# Redesigning an antibody against a glutathione binding-like protein

The target, a glutathione binding-like protein from Hyphomicrobiales (possibly a single domain of it): MQPEGSTGRYRQQSWLNFIASELHKMYSPWLFHPEYGTQAQDVARQKIAERLGVVESHLAKSGPYLAGERFSAADAYLFTIVGWSAFTKVDLTAFPQLRAFMDRVGARPNVRAAMQAEGMKIAA

The starting antibody Fv: VH: QVQLVQSGAEVKKPGSSVKVSCRASGGSFDLGTFSWVRQAPGQGLEWMGGIIPLADATHYAQKFQGRVTITADASTSTAYMELSSLRSEDTAVYYCAREAPRYDSESDEFEYFIEYWGQGTLVTVSS VL: AIRMTQSPSSVSASVGDRVTITCRASQSIGTSLAWYQQKPGKAPKLLIYSASRLHSGVPSRFSGSGSGTDFTLTISSLQPEDFATYYCQQYDGLPPTFGPGTKVDIK

Predicted starting complex, target first:
């Protein structure tokens, strides 16, 4: 769903790009592939932690969602990627605003339906 | 609501392969986590494997390792399970399932449990 | 793999009875346990997740409890639509595994 103002659409697109390049591409090719060994995975976790720190700082200053007051596709994407921490041993204890965000988004009625309405496409 | 619609029943000979499809609607396929569970006649439920399409990640139960291939096609919102080298004991209803992610900030746990099931596909293996 | 057992394997009960089904894991799974109801010819249906949380639309006569290795599903007052087979499932480890099921039959 397109936000009311053009600023909101820019923010959503900027966050979608950030999540894709800085989080998704660090989780997926490394943490789900144990053949790369523990050193590579430890580096990936460290880099993820740095980028989650960027998200944490943003949520502390702005909110309740990534692009502002409205839930958007960027929030659904972030929730999904960070949820992979359950499979990949990424520690979230240093990120209380992110954890509050996860709880907030996870508690929303019809969060999966909202994700359908956005028609989200992720580059392979 | 999320709906999972599977391909129709199949009858197969021992030694052949079957590929069951599962078309998802009512939710973002790209963000989905999917698994396959089977149930032999009169028996319980047995998890076969799962896929996180966005992560390009699959995991198979050891029992099926080497015989099962799970794939996904985001352009058609469809997951697939292919089981090869079929035997009579592979006669079962095969379910696709979509897992629901949930974060509980009080316990600090992420949970993935099956929330939605397809209608099931009967595969009969007989000579 | 984490082995799941259920007790009893079957129970005969009357409408209005309190029915208790237990599930045991071969190692601690915290609260990562779900309960499913399955009627003949139908796909399973989620009842309980996180050991004790009711899924949306599930009647309040269903409740779950437990943590670690021992878990319980309770139906406080059995209704005609509750005659089914009930499965527990752990999702703490891969592969997720199911209990063998408990069939609840009319007495």
């Amino acid at each position: 769903m397109q936000p009311e103002g053009s600023t909101g659409r820019y923010r959503q697109q900027s966050w979608l790009n950030f999540i894709a390049s800085e989080l998704h591409k660090m989780y997926s090719p490394w943490l789900f592939h144990p053949e790369y060994g523990t050193q590579a995975q430890d580096v990936a976790r460290q880099k993820i932690a740095e980028r989650l720190g960027v998200v944490e700082s943003h949520l502390a200053k702005s909110g309740p969602y990534l692009a502002g007051e409205r839930f958007s596709a960027a929030d659904a994407y972030l929730f999904t990627i960070v949820g992979w921490s359950a499979f990949t041993k990424v520690d979230l204890t240093a990120f209380p605003q992110l954890r509050a965000f996860m709880d907030r988004v996870g508690a929303r009625p019809n969060v999966r339906a909202a994700m359908q309405a956005e028609g989200m496409k992720i580059a392979a | 609501q999320v709906q999972l619609v599977q391909s129709g029943a199949e009858v197969k000979k021992p030694g052949s392969s079957v590929k069951v499809s599962c078309r998802a609607s009512g939710g973002s396929f790209d963000l989905g986590t999917f698994s396959w569970v089977r149930q032999a006649p009169g028996q319980g439920l047995e998890w076969m494997g799962g896929i996180i399409p966005l992560a390009d990640a699959t995991h198979y139960a050891q029992k099926f390792q080497g015989r099962v291939t799970i794939t996904a096609d985001a352009s058609t919102s469809t997951a697939y399970m292919e089981l090869s080298s079929l035997r009579s004991e592979d006669t079962a209803v095969y379910y696709c399932a979509r897992e629901a992610p949930r974060y509980d900030s009080e316990s600090d746990e992420f949970e993935y449990f099956i929330e939605y099931w397809g209608q099931g596909t009967l595969v009969t293996v007989s000579s | 793999a984490i082995r799941m057992t259920q007790s009893p394997s079957s129970v005969s009960a009357s409408v209005g009875d309190r029915v208790t089904i237990t599930c045991r894991a071969s190692q601690s799974i915290g609260t990562s346990l779900a309960w499913y109801q399955q009627k003949p010819g139908k796909a399973p249906k989620l009842l309980i997740y996180s050991a004790s949380r009711l899924h949306s639309g599930v009647p309040s006569r269903f409740s779950g409890s437990g943590s670690g290795t021992d878990f319980t599903l309770t139906i406080s007052s059995l209704q005609p639509e509750d005659f089914a087979t009930y499965y527990c499932q752990q999702y703490d480890g891969l592969p997720p595994t199911f209990g063998p099921g408990t069939k609840v039959d009319i007495k």

The site was largely helical. In the starting model, CDR-H2 of the antibody's heavy chain (HC) lay against the target's His24, Ser28, Phe32, Trp84 and Phe87. CDR-H3 reached from target Phe79 and Gly83 over to Arg99, Met102, Asp103 and Arg112, while CDR-H1 touched Thr80 and Met115. The light chain (LC) made no steady contact.

All structures and binding outcomes here were computed, and none was measured. Each design was built on the best one so far, called the reference, and compared with it. Antibody residues are marked HC or LC and numbered sequentially along each chain; unmarked residues belong to the target.

## HC F110L + LC T31S

This pair was predicted to bind far worse than the starting antibody. HC Phe110, in CDR-H3, had rested on a mostly nonpolar patch formed by Val82, Gly83, Ala86, Leu92 and Met102. LC Thr31, in CDR-L1, had no steady contact.

The new design could not be placed on the target with confidence. Leucine is hydrophobic too, but it lacks the broad, flat face of a ring and may have covered the patch poorly. That makes HC F110L the likelier cause, although it was never tried alone. Both substitutions were dropped.

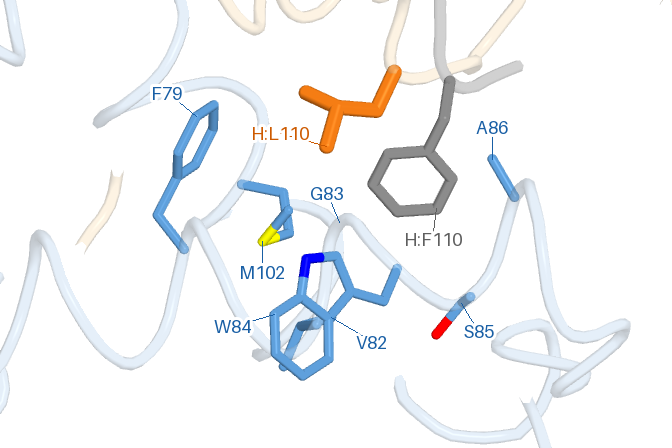
HC F110L near target Val82, Gly83, Ala86 and Met102, with the old side chain in gray, the new one in orange and target residues in blue. The close-ups each come from a single predicted structure, whose polar contacts are dashed; the text counts only contacts that most of the models share.

## HC E111H + LC P95I

Predicted affinity was higher with these two substitutions. Neither position, one in CDR-H3 and the other in CDR-L3, held a steady contact with the target before or after, but their neighbors changed. HC Phe110 exchanged Leu92 for Phe79, and LC Leu94 began to pack against Phe32 and Phe87.

Removing a negative charge from one loop and a rigid proline from the other may have let both settle differently. The effect seemed indirect and could not be assigned to either substitution. This design became the reference.

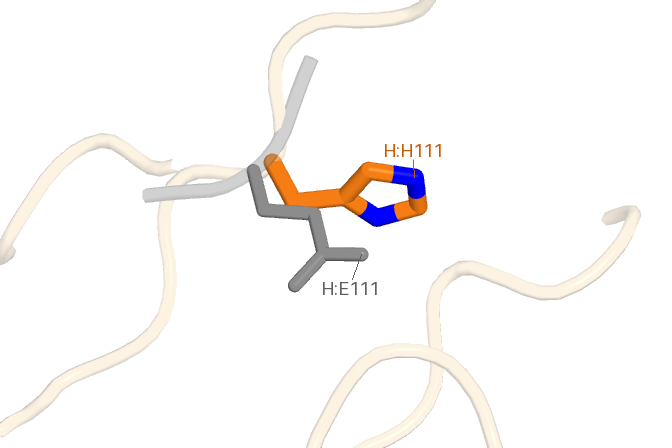
HC E111H, with no target residue near enough to be drawn.

## HC Y103F

Predicted binding was essentially unchanged by HC Y103F. In the reference, this CDR-H3 tyrosine lay against Met102 and Asp103. Phenylalanine kept both contacts and also touched Arg99, while a distant hydrogen bond from the HC Gly27 backbone to Gln116 disappeared.

The two side chains differ only by a hydroxyl, so that group apparently added little here. The reference kept its tyrosine.

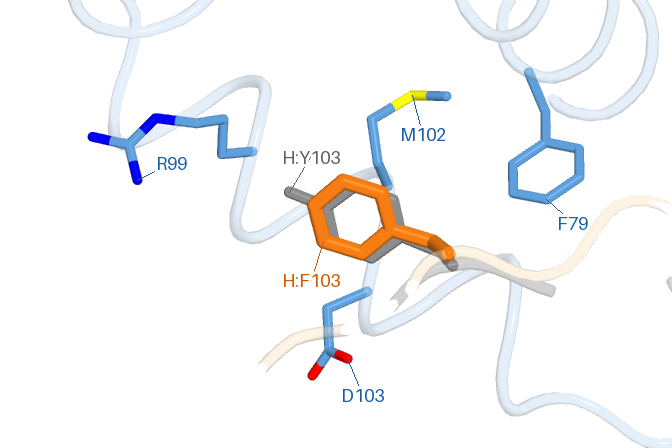
HC Y103F beside target Phe79, Arg99, Met102 and Asp103.

## HC L54D

Aspartate at HC 54 made predicted binding much weaker. The CDR-H2 leucine had nestled among His24, Tyr77, Trp84 and Ile122, with its backbone hydrogen-bonded to His24. After the substitution, the modelling found no reliable binding arrangement.

A carboxylate is costly to pull out of water, and these mostly aromatic and aliphatic surroundings probably offered little in return. Leucine stayed.

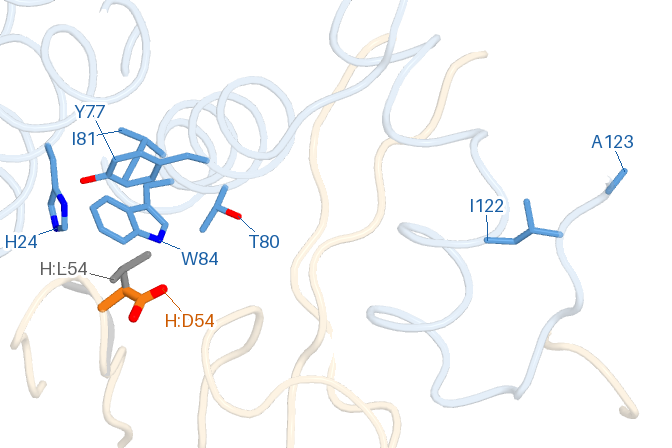
HC L54D among target His24, Tyr77, Trp84 and Ile122.

## HC P101M

The methionine design was predicted to bind better. HC Pro101, in CDR-H3, had been touching Arg112 in the reference, whereas methionine packed against Phe79. HC Phe110 left Phe79 for Ser85 and Ala86, and HC Asp30 met Lys121. The HC Gly27 bond to Gln116 and the LC Leu94 contact with Phe32 were lost.

Methionine's long, flexible side chain fits well against aromatic rings, and replacing proline also frees the backbone. Either could have helped the loop sit better. HC P101M joined the reference.

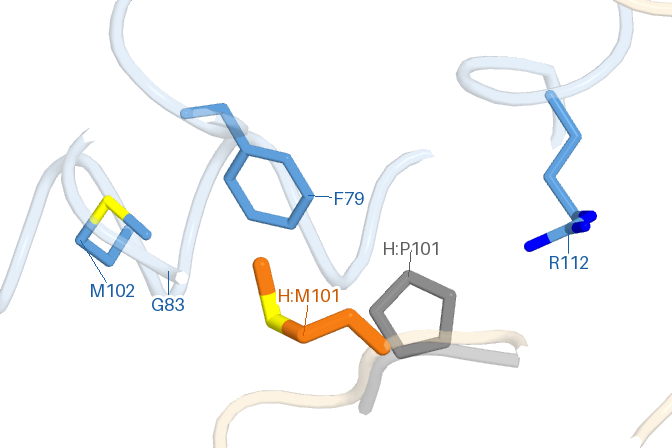
HC P101M with target Phe79, Gly83, Met102 and Arg112.

## HC Y103Q

With glutamine at HC 103, predicted affinity was lower. The tyrosine now spanned Arg99, Met102 and Asp103. Glutamine kept the last two and formed a hydrogen bond to the Asp103 backbone, but no longer reached Arg99. Contacts from HC Ser105 to Asp103, HC Phe110 to Ala86 and HC Asp30 to Lys121 also went.

The new hydrogen bond apparently did not make up for the ring's packing, and the substitution was discarded.

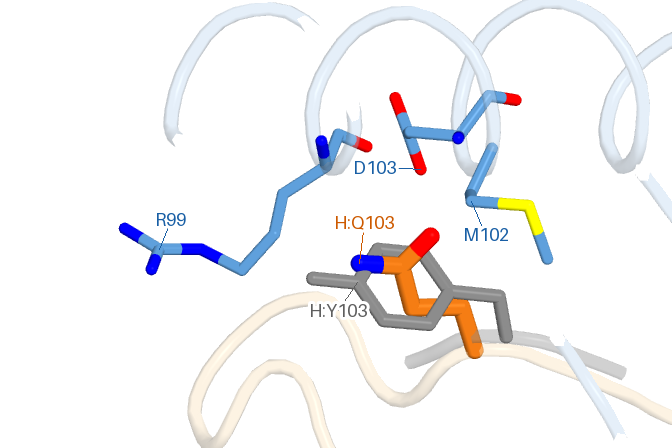
HC Y103Q next to target Arg99, Met102 and Asp103.

## HC G26Y + HC H59I

This design was predicted to bind about as well as the reference. HC Gly26, in CDR-H1, only grazed Gln116, and the much larger tyrosine did no more. In CDR-H2, isoleucine gave up the contact that HC His59 had made with Phe32.

CDR-H3 picked up contacts with Leu92, Asp103 and Gly106, without a net benefit. The two positions may be peripheral, or their effects may have cancelled. Neither substitution was kept.

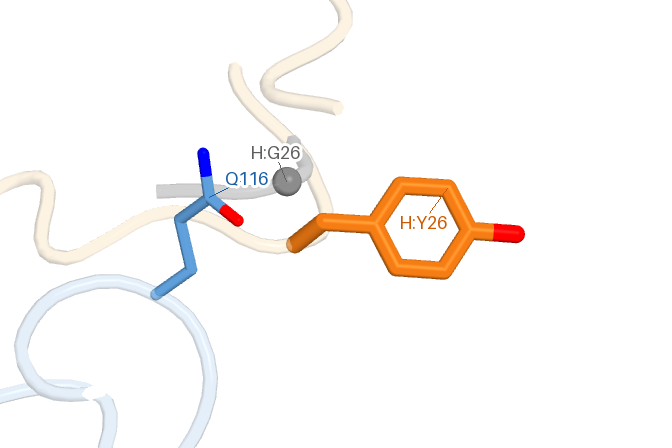
HC G26Y near target Gln116.

## HC Y103L

Leucine at HC 103 was predicted to bind worse. Of the tyrosine's partners Arg99, Met102 and Asp103, it retained only Asp103. HC Ser105 lost its own contact with Asp103, and farther away HC Asp30 and HC Leu54 let go of Lys121 and Ile122.

Phenylalanine had been tolerated, while polar glutamine and nonpolar leucine both fell short. This suggested that the reach and flat shape of an aromatic ring mattered more than hydrophobicity alone. Tyrosine remained.

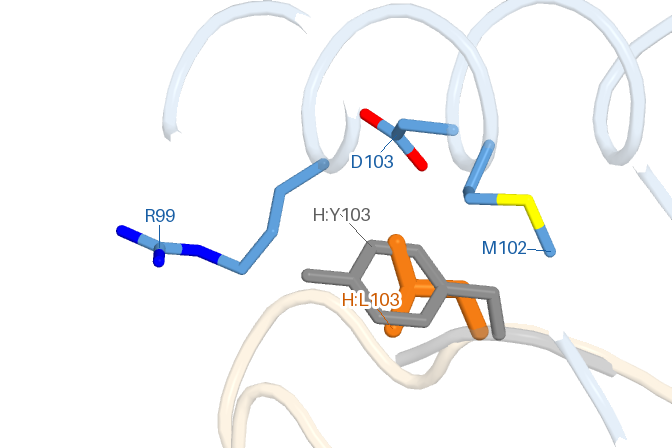
HC Y103L alongside target Arg99, Met102 and Asp103.

## HC S28A + HC E115R

Together, these substitutions gave stronger predicted binding. In CDR-H1, HC Ser28 had hydrogen-bonded to the Met120 backbone, and alanine instead packed against Met115. In CDR-H3, HC Glu115 had formed a salt bridge with Arg112, while the new arginine made no steady contact.

Giving up two polar interactions would usually look costly, but the surroundings changed too. HC Arg102 no longer sat close to the like-charged Arg112, HC Tyr103 reached Leu92, and the HC Ser105 backbone bonded to Asp103. The contacts with Lys121 from HC Asp30 and with Ile122 from HC Leu54 were lost. Less repulsion and a better-seated CDR-H3 may have outweighed the losses, though the share of each substitution was unknown. Both entered the reference.

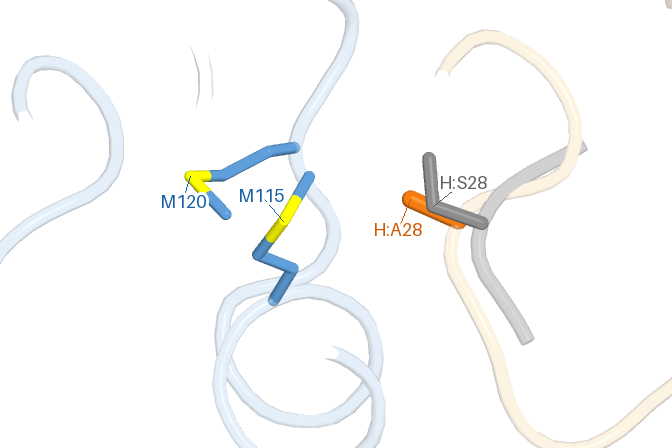
HC S28A with target Met115 and Met120.

## HC L54E

Predicted affinity was far lower for HC L54E. Glutamate kept the backbone hydrogen bond to His24 and still touched Trp84, but lost leucine's packing against His24 and Tyr77. The antibody shifted on the target: HC Leu31 left Ala76, Thr80 and Ile122, and HC Phe29 moved onto Phe71, Ala76 and Phe79.

Glutamate is longer than aspartate, yet it too fared badly, which pointed to a pocket that disfavors negative charge. The reference was unchanged.

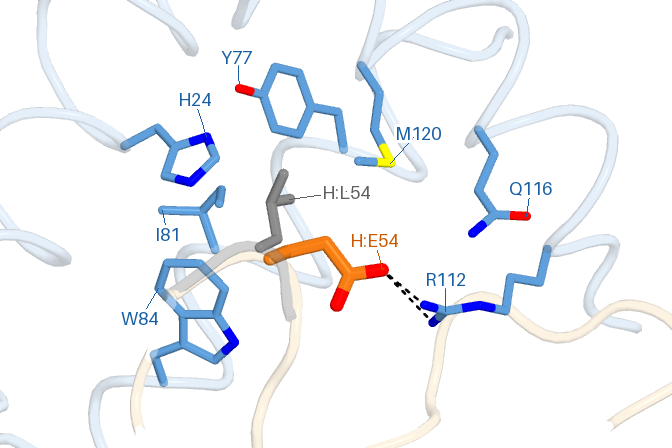
HC L54E with nearby target residues including His24, Tyr77, Ile81 and Trp84.

## HC E99W + LC L94I

Predicted binding stayed about level with this pair. HC Glu99, at the base of CDR-H3, had only brushed Arg112, and tryptophan found no steady partner despite its size. In CDR-L3, isoleucine lost the contact LC Leu94 had made with Phe87, while elsewhere HC Leu31 gained one with Tyr77.

Neither original contact looked essential, though the pairing could have hidden opposing effects. The design was not carried forward.

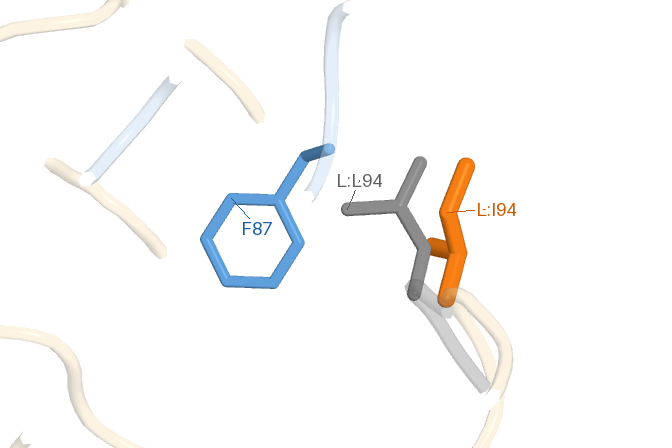
LC L94I beside target Phe87.

## HC D56H + HC Y103G

The combination was predicted to bind much worse. HC Asp56, in CDR-H2, had lightly touched target Ser28 and His33, and histidine lay against Ala124 instead. HC Tyr103 had by now packed on Leu92, Arg99 and Met102 and hydrogen-bonded to Arg99. Glycine left only a faint contact with Asp103.

A few contacts appeared elsewhere, but HC Ser105 stopped packing on Arg99 and HC Tyr112 lost its hydrogen bond to Gly83. Removing the ring and loosening the loop was a plausible cause, in line with the earlier HC 103 variants, although HC D56H may have contributed. Both were set aside.

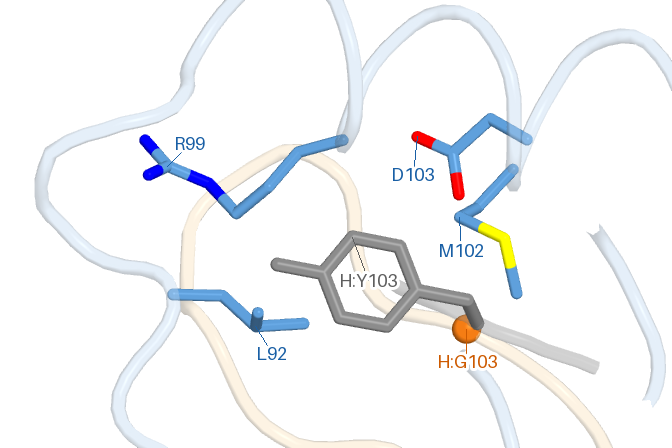
HC Y103G opposite target Leu92, Arg99, Met102 and Asp103.

## HC L54P + HC Y112F

These substitutions left predicted binding far weaker. HC Leu54 had packed against His24, Tyr77 and Trp84, with its backbone bond to His24. HC Tyr112, in CDR-H3, had covered Gly83, Ala86 and Phe87 and hydrogen-bonded to the Gly83 backbone. No trustworthy model of the new complex emerged.

Proline is shorter than leucine and constrains the backbone, so it may have underfilled the pocket or bent CDR-H2. Phenylalanine lacks tyrosine's hydrogen-bonding hydroxyl. Either change could have been responsible, and neither was retained.

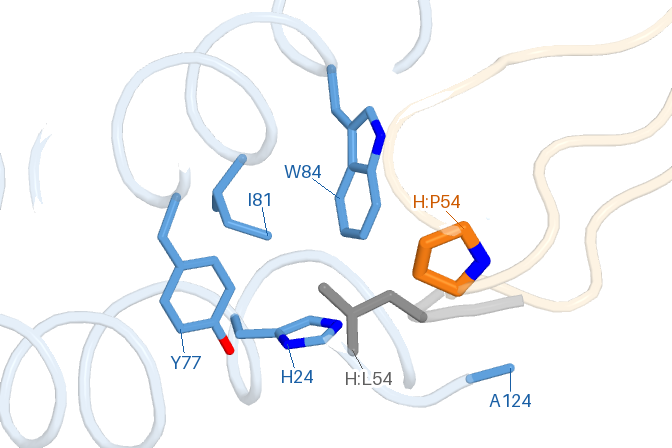
HC L54P near target His24, Tyr77, Ile81 and Trp84.

## LC L94F

LC L94F made no clear difference to predicted affinity. Phenylalanine packed against Phe87, as leucine had, and HC Leu31 traded Ile122 for Tyr77.

The larger ring found no additional partner. Together with the isoleucine design, this suggested an edge position that accepts several hydrophobic shapes. The reference kept leucine.

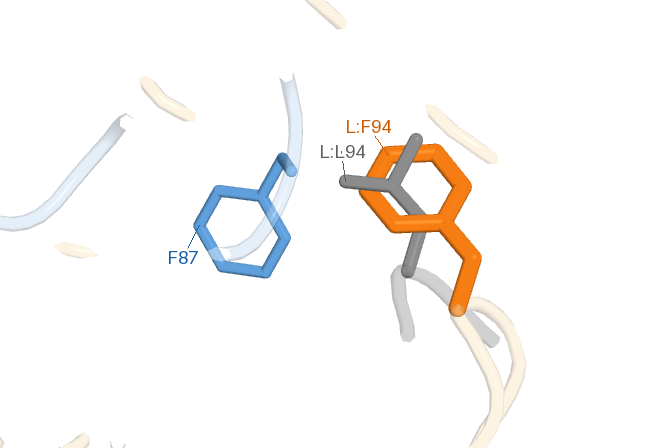
LC L94F next to target Phe87.

## HC R102S + HC S105H

Predicted binding was weaker after these two CDR-H3 substitutions. HC Arg102 had packed against Gly106 and hydrogen-bonded to its backbone, whereas the short serine made no steady contact. HC Ser105 had packed against Arg99 and Asp103, bonding to both through its backbone and to Asp103 through its side chain as well. Histidine kept only the packing with Asp103.

HC Leu54 gained Ile122 and HC Phe110 gained Val82, but these apparently did not replace the lost hydrogen bonds. The two substitutions could not be judged separately, and both were dropped.

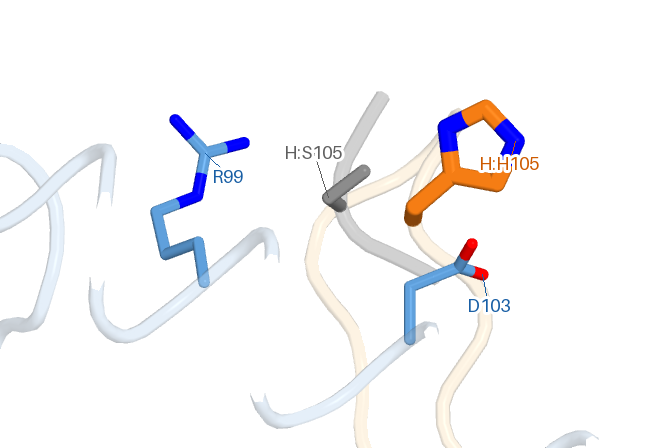
HC S105H beside target Arg99 and Asp103.

## The final design

The best design carried HC S28A + HC P101M + HC E111H + HC E115R + LC P95I. It was predicted to bind far better than the starting antibody, with a confidently modelled interface.

Its sequence: VH: QVQLVQSGAEVKKPGSSVKVSCRASGGAFDLGTFSWVRQAPGQGLEWMGGIIPLADATHYAQKFQGRVTITADASTSTAYMELSSLRSEDTAVYYCAREAMRYDSESDEFHYFIRYWGQGTLVTVSS VL: AIRMTQSPSSVSASVGDRVTITCRASQSIGTSLAWYQQKPGKAPKLLIYSASRLHSGVPSRFSGSGSGTDFTLTISSLQPEDFATYYCQQYDGLIPTFGPGTKVDIK

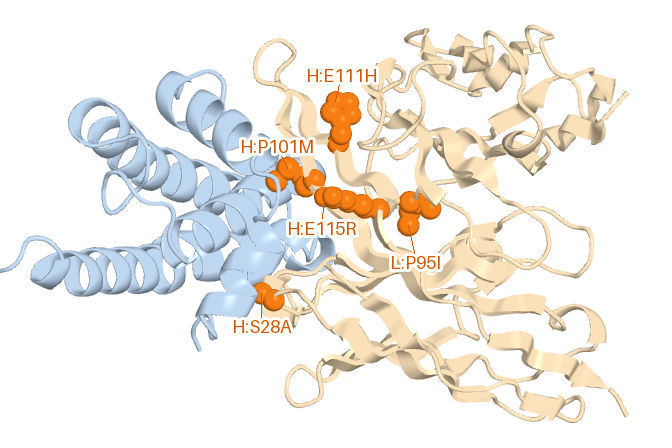
The whole final complex, with the target in pale blue, the antibody in pale orange and side chains that differ from the start as orange spheres.

## What this target wants from a binder

The predictions favored hydrophobic packing around Trp84 and an aromatic ring near Arg99 and Met102. Leucine at HC 54 suited the pocket of His24, Tyr77 and Trp84, with HC Ile52, Ala55 and Ala57 covering the surface around Phe32. At HC 103, tyrosine or phenylalanine served. Methionine at HC 101, against Phe79, was the only individually tested substitution that raised predicted affinity.

Paired designs gave less certain support for keeping HC Phe110 and HC Tyr112 over Gly83 and Ala86, and for the hydrogen bonds from HC Arg102 and HC Ser105 to Gly106, Arg99 and Asp103. The salt bridge to Arg112 appeared dispensable, and changes beside the contacting residues of CDR-H3 and CDR-L3 could help without touching the target.

The predictions argued against acidic residues at HC 54 and against the nonaromatic residues tried at HC 103. Proline at HC 54 was also suspect, and designs adding bulk at HC 26, HC 99 or LC 94 brought no predicted gain.